User: Which surface of the target, an ABM domain-containing protein from Actinomycetes, does this antibody Fv cover?

Target: MFALVVRFDLQDAAKAEGFDRLVAETVAGITRHEPGTLVYATHTVEGEPLARVFYEVYRDRSAFEEHERQPHTKHFLSERDNYVSSARVEFLTPTAAKGLPADG

Starting design: VH: QVQLVQSGAEVKKPGASVKVSCKASGYTFTDHKIHWVRQAPGQGLEWMGWINPSSGVTNYTQMFQGRVTMTRDTSISTAYMEVSRLRSDDTAVYYCARQREDSLHSMGLDVWGKGTTVTVSS VL: QSALTQPPSASGSPGQSVTISCTGTSSDGVNMYYVSWYQQHPGKAPKLMIYELSKRPSGVPDRFSGSKSGNTASLTVSGLQAEDEADYYCSSVVNGLHLVFGGGTKLTVL

Co-folded model of the target and the binder:
Amino acid sequence: MFALVVRFDLQDAAKAEGFDRLVAETVAGITRHEPGTLVYATHTVEGEPLARVFYEVYRDRSAFEEHERQPHTKHFLSERDNYVSSARVEFLTPTAAKGLPADG
Amino acid sequence: QVQLVQSGAEVKKPGASVKVSCKASGYTFTDHKIHWVRQAPGQGLEWMGWINPSSGVTNYTQMFQGRVTMTRDTSISTAYMEVSRLRSDDTAVYYCARQREDSLHSMGLDVWGKGTTVTVSS
Amino acid sequence: QSALTQPPSASGSPGQSVTISCTGTSSDGVNMYYVSWYQQHPGKAPKLMIYELSKRPSGVPDRFSGSKSGNTASLTVSGLQAEDEADYYCSSVVNGLHLVFGGGTKLTVL
């Protein structure tokens, strides 16, 4: 499995609303077109109205690269510049899990 | 063929401004961020910032915040970088460079202009 | 100081291999998975040699390779040739929005 977490900080409240609409559109595209994306979960952060945390799990690195090539992903990356003040990525190695697909 | 053609060398006095152009050809200009990178004589590469040509959104390194303005004209596929209140230590070669389009977190710069020498002297 | 640290120089003889390191700090935001490497000959613009840690653009010979271990990325140049004598810069993304360059490494072919 190939996994990452992304923390976004947003510029202000109006920009956060725009970002959430962009994300909803992006997740719809992921759902329809990305069988190799096993988890794509977006979150608000308690007590931090301008923060969002995404948890992403892909079958392998090839599936992650396929996600990056999708038109909806390219659109997200181009448009997010309007909304975000930072994006921090942590690449993850799963050690123990409940609820992730067993991939053998 | 993909290329970035930059404007010619400039000689400026301290306190002046300089505006460098970077004309793109051979690709869809609005699909790729344009970065500006400078290099003082005998020194390393110093990232200044980028512009998203589609939206006009910019991001500058902290050191240049308030002194640099990056713009573009999509009708002629041209990016611009202006530095104001020039000092002698702004003497450098200024490059424009295109970001690859293909990654969430990669900013590989795959096409570079030849550079524009800006000399600031009294 | 740069968030990416490179040795100021490296050297090797023709036909040998040399490795140039690029170390990120554990300070937040530097992404060592997306390190790029640039070659710059005197008076020329930089040329992208490696992107996304280990990928080569078209036209870059396979004797140039990239890897990482922990917070250290490495550019390895095997089969050294005289034209490999140049300055080499690593770069990566900070906080998903900024680019940073290492200080550069002057490679001398003896």

Advisor: It covers a helical stretch, including E65, E68, L77 and D81, and the neighbouring strand from S85 to F91. The heavy chain (HC) sits mainly on the helical part and the light chain (LC) mainly on the strand. All structures and binding effects here are computed, not measured.

Numbering is sequential along each chain, and residues without an HC or LC label are the target's. Each step is built on, and compared with, the best design so far.

User: I'm tempted to drop HC V57K from the panel. Would that mean missing a better binder?

Advisor: No, drop it; predicted binding declines. In CDR-H2, HC V57 rests against D81 and N82. Lysine keeps only the D81 contact, and HC N52 loses its hydrogen bond to the S78 backbone. The compact valine may simply fit better.

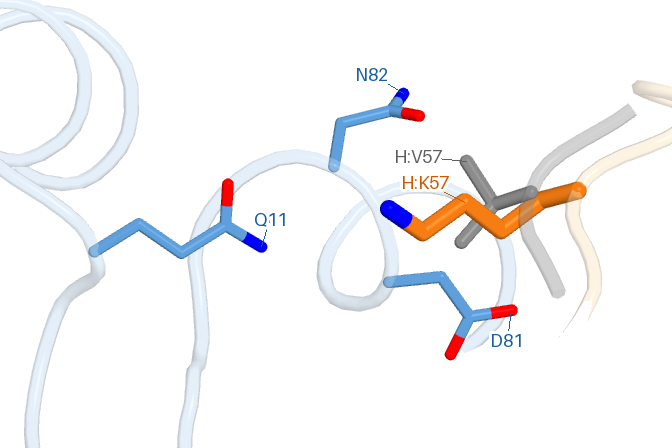
HC V57K near target Q11, D81 and N82, with the old side chain gray, the new one orange and target residues blue. Each close-up shows one of several predicted models, with close polar atoms joined by dashes; some don't hold up in repeat predictions, and the text doesn't count them.

User: What happens to binding if we go with HC L104Q?

Advisor: It is predicted to weaken. This CDR-H3 leucine lies against E68 and L77, and its backbone hydrogen-bonds to E68. Glutamine retains only L77, and the bond from HC N52 to D81 also goes. The site seems to prefer a hydrophobic side chain.

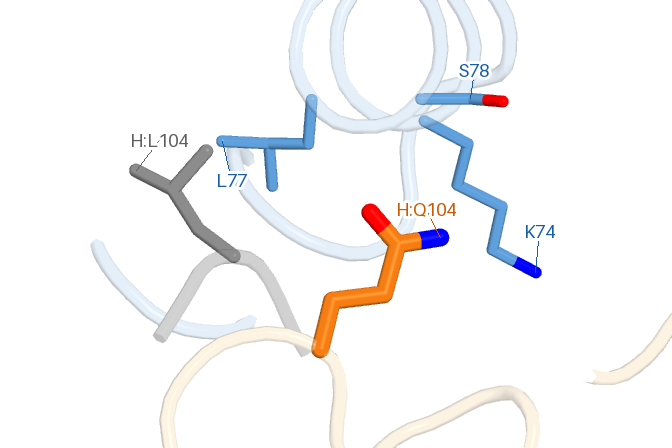
HC L104Q near target K74, L77 and S78, with the old binder laid onto the new pose.

User: Briefly: HC K33E and binding?

Advisor: Impairs it severely, in the prediction. The CDR-H1 lysine forms a salt bridge with D81. With glutamate, the binder cannot be placed reliably, so its contacts are unknown, but repulsion between the acids is a likely cause.

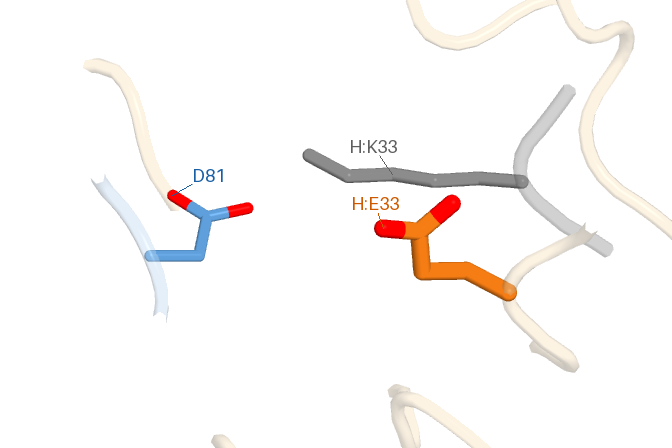
HC K33E beside target D81.

User: Would skipping HC K33H mean missing a better binder?

Advisor: No, computed binding declines. Histidine hydrogen-bonds to D81 but, being mostly neutral, does not replace the salt bridge. Together, the mutations here suggest that the positive charge matters.

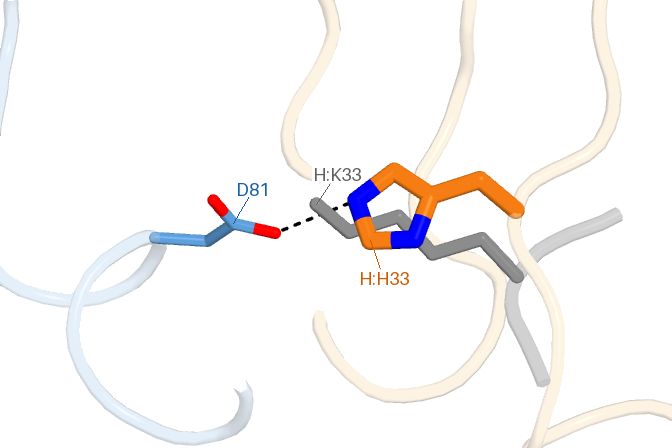
HC K33H beside target D81.

User: What happens if we go with LC Y33N?

Advisor: Nothing really; predicted binding is roughly unchanged. The CDR-L1 tyrosine leans on F91, while asparagine makes no lasting contact, so that packing appears dispensable. With no gain, the tyrosine stays.

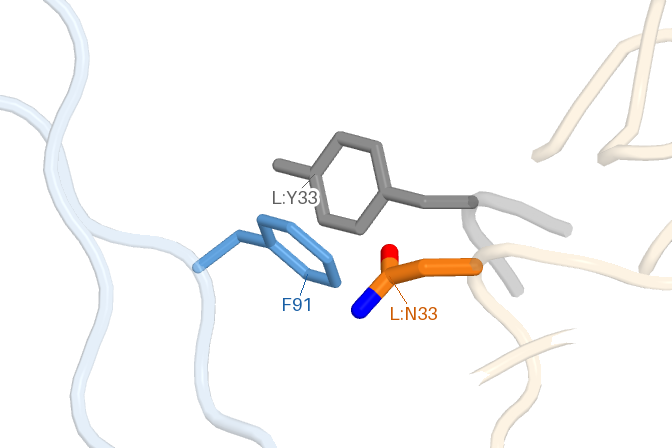
LC Y33N beside target F91.

User: Briefly: HC E101Q and binding?

Advisor: Impairs it, as modelled. This CDR-H3 glutamate only grazes K74. Glutamine has no stable target contact, the binder shifts, and HC H105 comes to rest on L77. The charge may help position the loop, though the contacts alone don't explain the loss.

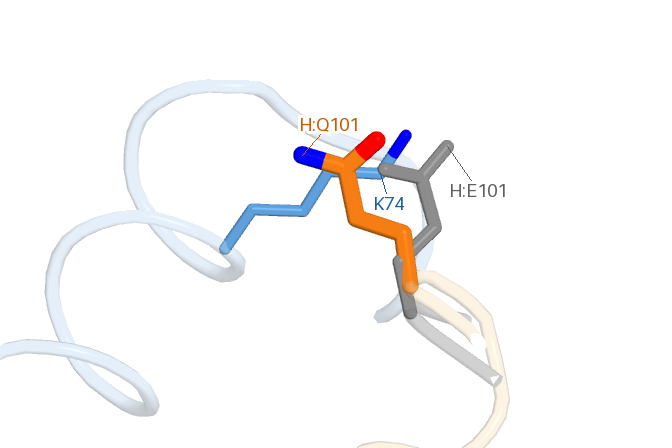
HC E101Q near target K74.

User: I'm tempted to drop HC S103R. Would I miss a better binder?

Advisor: Yes, keep it; it is predicted to bind better. The CDR-H3 serine hydrogen-bonds to E68, whereas arginine lies along E68 and forms a salt bridge, plausibly a better match for that acid. HC N52 also gains a hydrogen bond to S78, and HC L104 reaches V89. This becomes the best design so far.

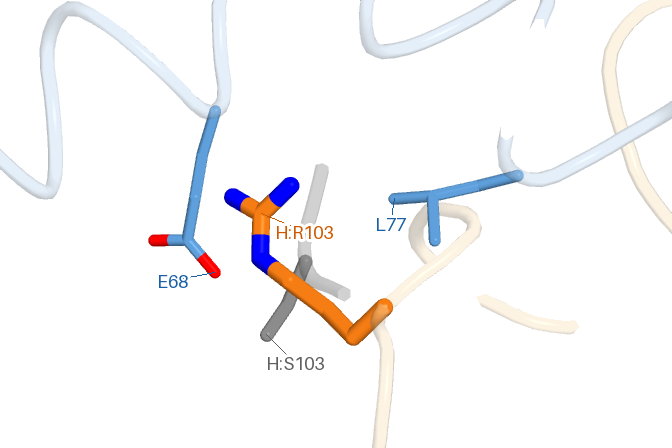
HC S103R near target E68 and L77.

User: What happens to binding with LC N31Y?

Advisor: It improves in the prediction, and the mutation is carried forward. The CDR-L1 asparagine only brushes V89 and F91. Tyrosine hydrogen-bonds to the A87 backbone and packs against R88, while HC L104 gains contact with R80. The larger side chain probably bridges a gap to the strand.

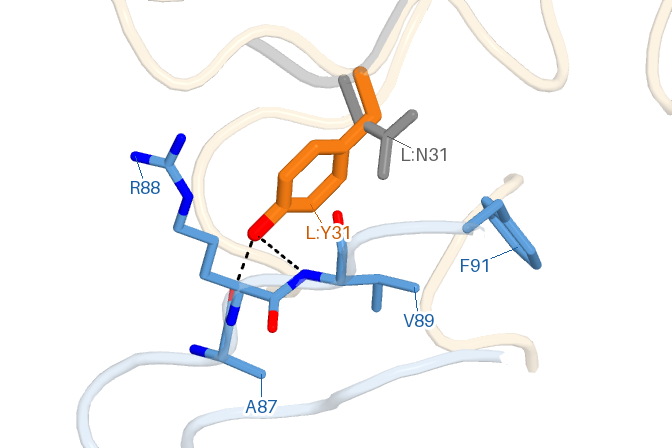
LC N31Y near target A87, R88, V89 and F91.

User: In short: LC Y34V and binding?

Advisor: A large predicted loss. This CDR-L1 tyrosine now hydrogen-bonds to R61 as well as resting on F91. Valine holds neither contact, presumably because it is short and lacks a hydroxyl, and HC L104 comes away from R80.

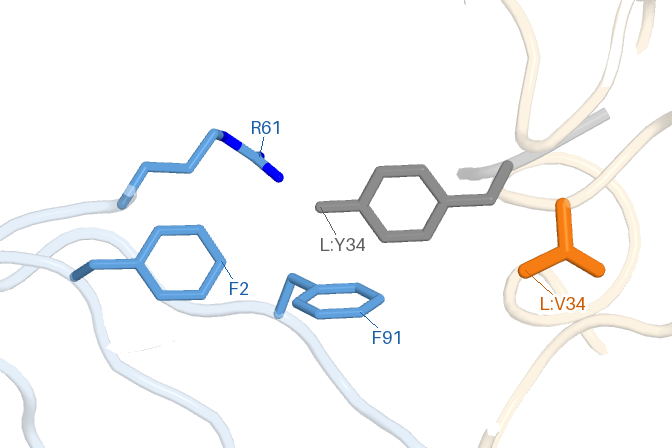
LC Y34V near target F2, R61 and F91.

User: If I leave out HC N52R/R103T, do I miss a better binder?

Advisor: No, leave it out; expected binding declines. In CDR-H2, HC R52 trades asparagine's hydrogen bonds to S78 and D81 for packing against S78 and a salt bridge with D81. HC T103 gives up the E68 salt bridge and only skims E68 and L77, while HC L104 loses contact with F8. The lost bridge may be the cost, but this step doesn't separate the mutations.

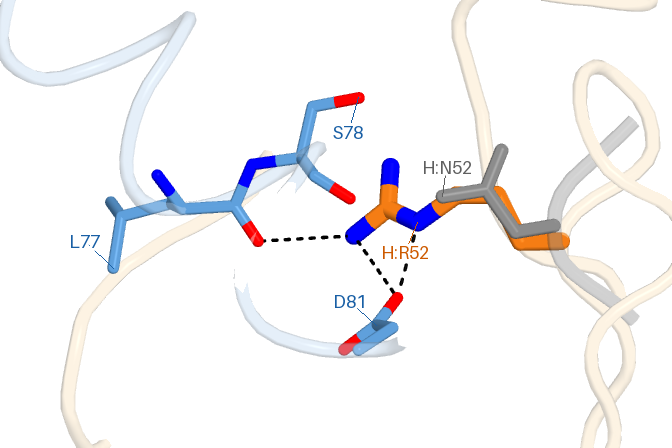
HC N52R near target L77, S78 and D81.

User: What happens if we go with LC L97Y?

Advisor: Modelled binding gets weaker. The CDR-L3 leucine sits on S85 and S86; tyrosine sits on V84 and S86 and hydrogen-bonds to D81. However, HC L104 loses L77, and the LC G96 backbone loses its bond to R80. The bulky ring seems to unsettle its neighbours.

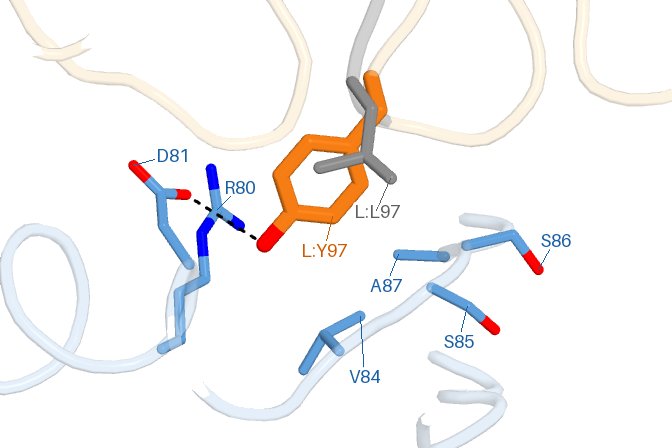
LC L97Y near target R80, D81 and V84 through A87.

User: Briefly: HC D102S and binding?

Advisor: Impairs it sharply, by the prediction. The CDR-H3 aspartate packs against L77, which serine scarcely reaches. HC H105 gains V89, but HC L104 loses V6, F8 and L77. The aspartate may hold the loop so that the leucine can settle into this hydrophobic patch.

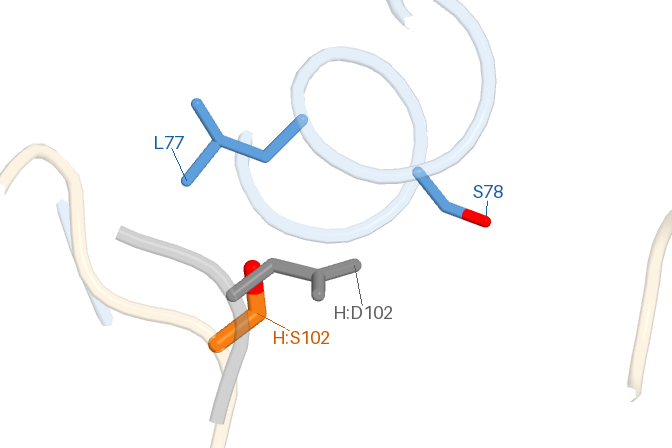
HC D102S near target L77 and S78.

User: I'm tempted to drop HC N52R/LC L97M. Would that cost me a better binder?

Advisor: Yes, keep it; computed binding improves, and both mutations carry forward. HC R52 retains the hydrogen bond to the S78 backbone and exchanges asparagine's other bonds for packing against S78 and a salt bridge with D81. LC M97 gives up leucine's packing on S85 and S86, only lightly touching them, R80 and V84. The salt bridge is a plausible source of the gain, but neither mutation is tested alone.

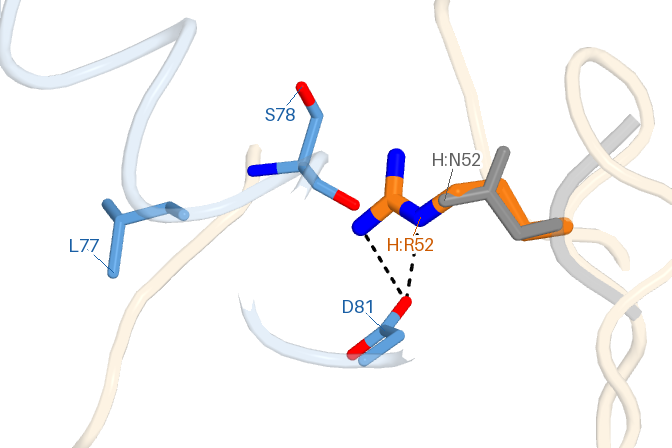
HC N52R near target L77, S78 and D81.

User: What happens to binding with HC V57K/LC N95D?

Advisor: It is predicted to weaken. HC K57 touches D81 as valine does, and in CDR-L3, LC D95 keeps asparagine's backbone-to-backbone bond with A87, so the contacts don't explain it. HC V57K is unfavorable alone in the first step, which leaves the effect of LC N95D uncertain.

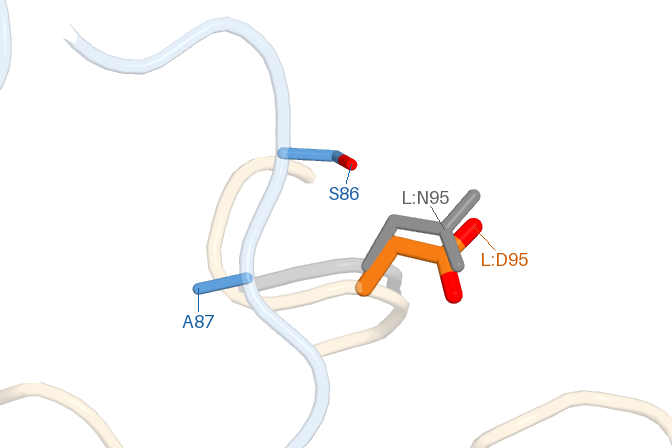
LC N95D near target S86 and A87.

User: Briefly: LC G96S and binding?

Advisor: Essentially no predicted effect. Serine preserves this CDR-L3 glycine's backbone bonds to R80 and A87, adding a hydrogen bond to R80 and packing against A87. The extra contacts bring no clear benefit, so glycine stays.

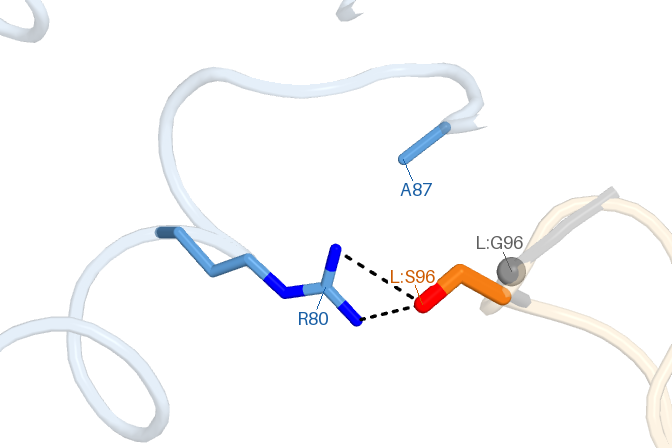
LC G96S near target R80 and A87.

User: Which design comes out best overall?

Advisor: The one carrying HC N52R/S103R and LC N31Y/L97M. It is predicted to bind far better than the starting design, with a confidently modelled interface.

Final design: VH: QVQLVQSGAEVKKPGASVKVSCKASGYTFTDHKIHWVRQAPGQGLEWMGWIRPSSGVTNYTQMFQGRVTMTRDTSISTAYMEVSRLRSDDTAVYYCARQREDRLHSMGLDVWGKGTTVTVSS VL: QSALTQPPSASGSPGQSVTISCTGTSSDGVYMYYVSWYQQHPGKAPKLMIYELSKRPSGVPDRFSGSKSGNTASLTVSGLQAEDEADYYCSSVVNGMHLVFGGGTKLTVL

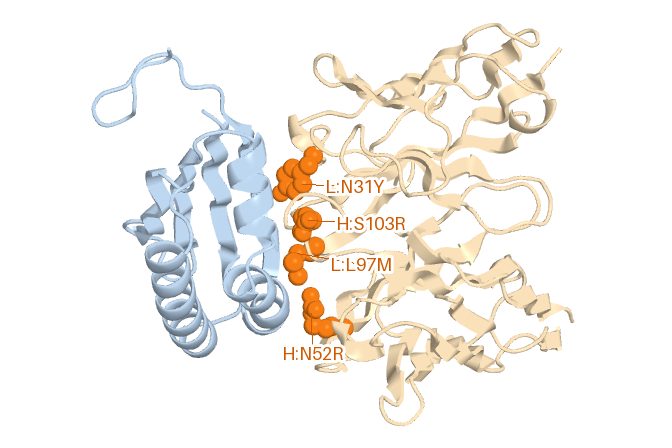
The whole final complex, with the target pale blue, the binder pale orange and side chains that differ from the start as orange spheres.

User: So what does this target want from a binder?

Advisor: The predictions favor positive side chains facing its helical acids: HC K33 and probably HC R52 at D81, and HC R103 at E68. LC K55 also pairs with E65, though it is never varied. They favor a hydrophobic HC L104 against V6, F8, L77 and V89, with acidic HC E101 and HC D102 retained, perhaps to support that loop.

Along the strand, they favor tyrosines that both pack and hydrogen-bond, LC Y31 and LC Y34, while LC N95 and LC G96 hold A87 through their backbones. LC Y33 and LC G96 tolerate the replacements tried.

They argue against removing or reversing the charge of HC K33, shrinking LC Y34 or HC D102, making HC L104 polar, and putting lysine in place of HC V57 or tyrosine in place of LC L97.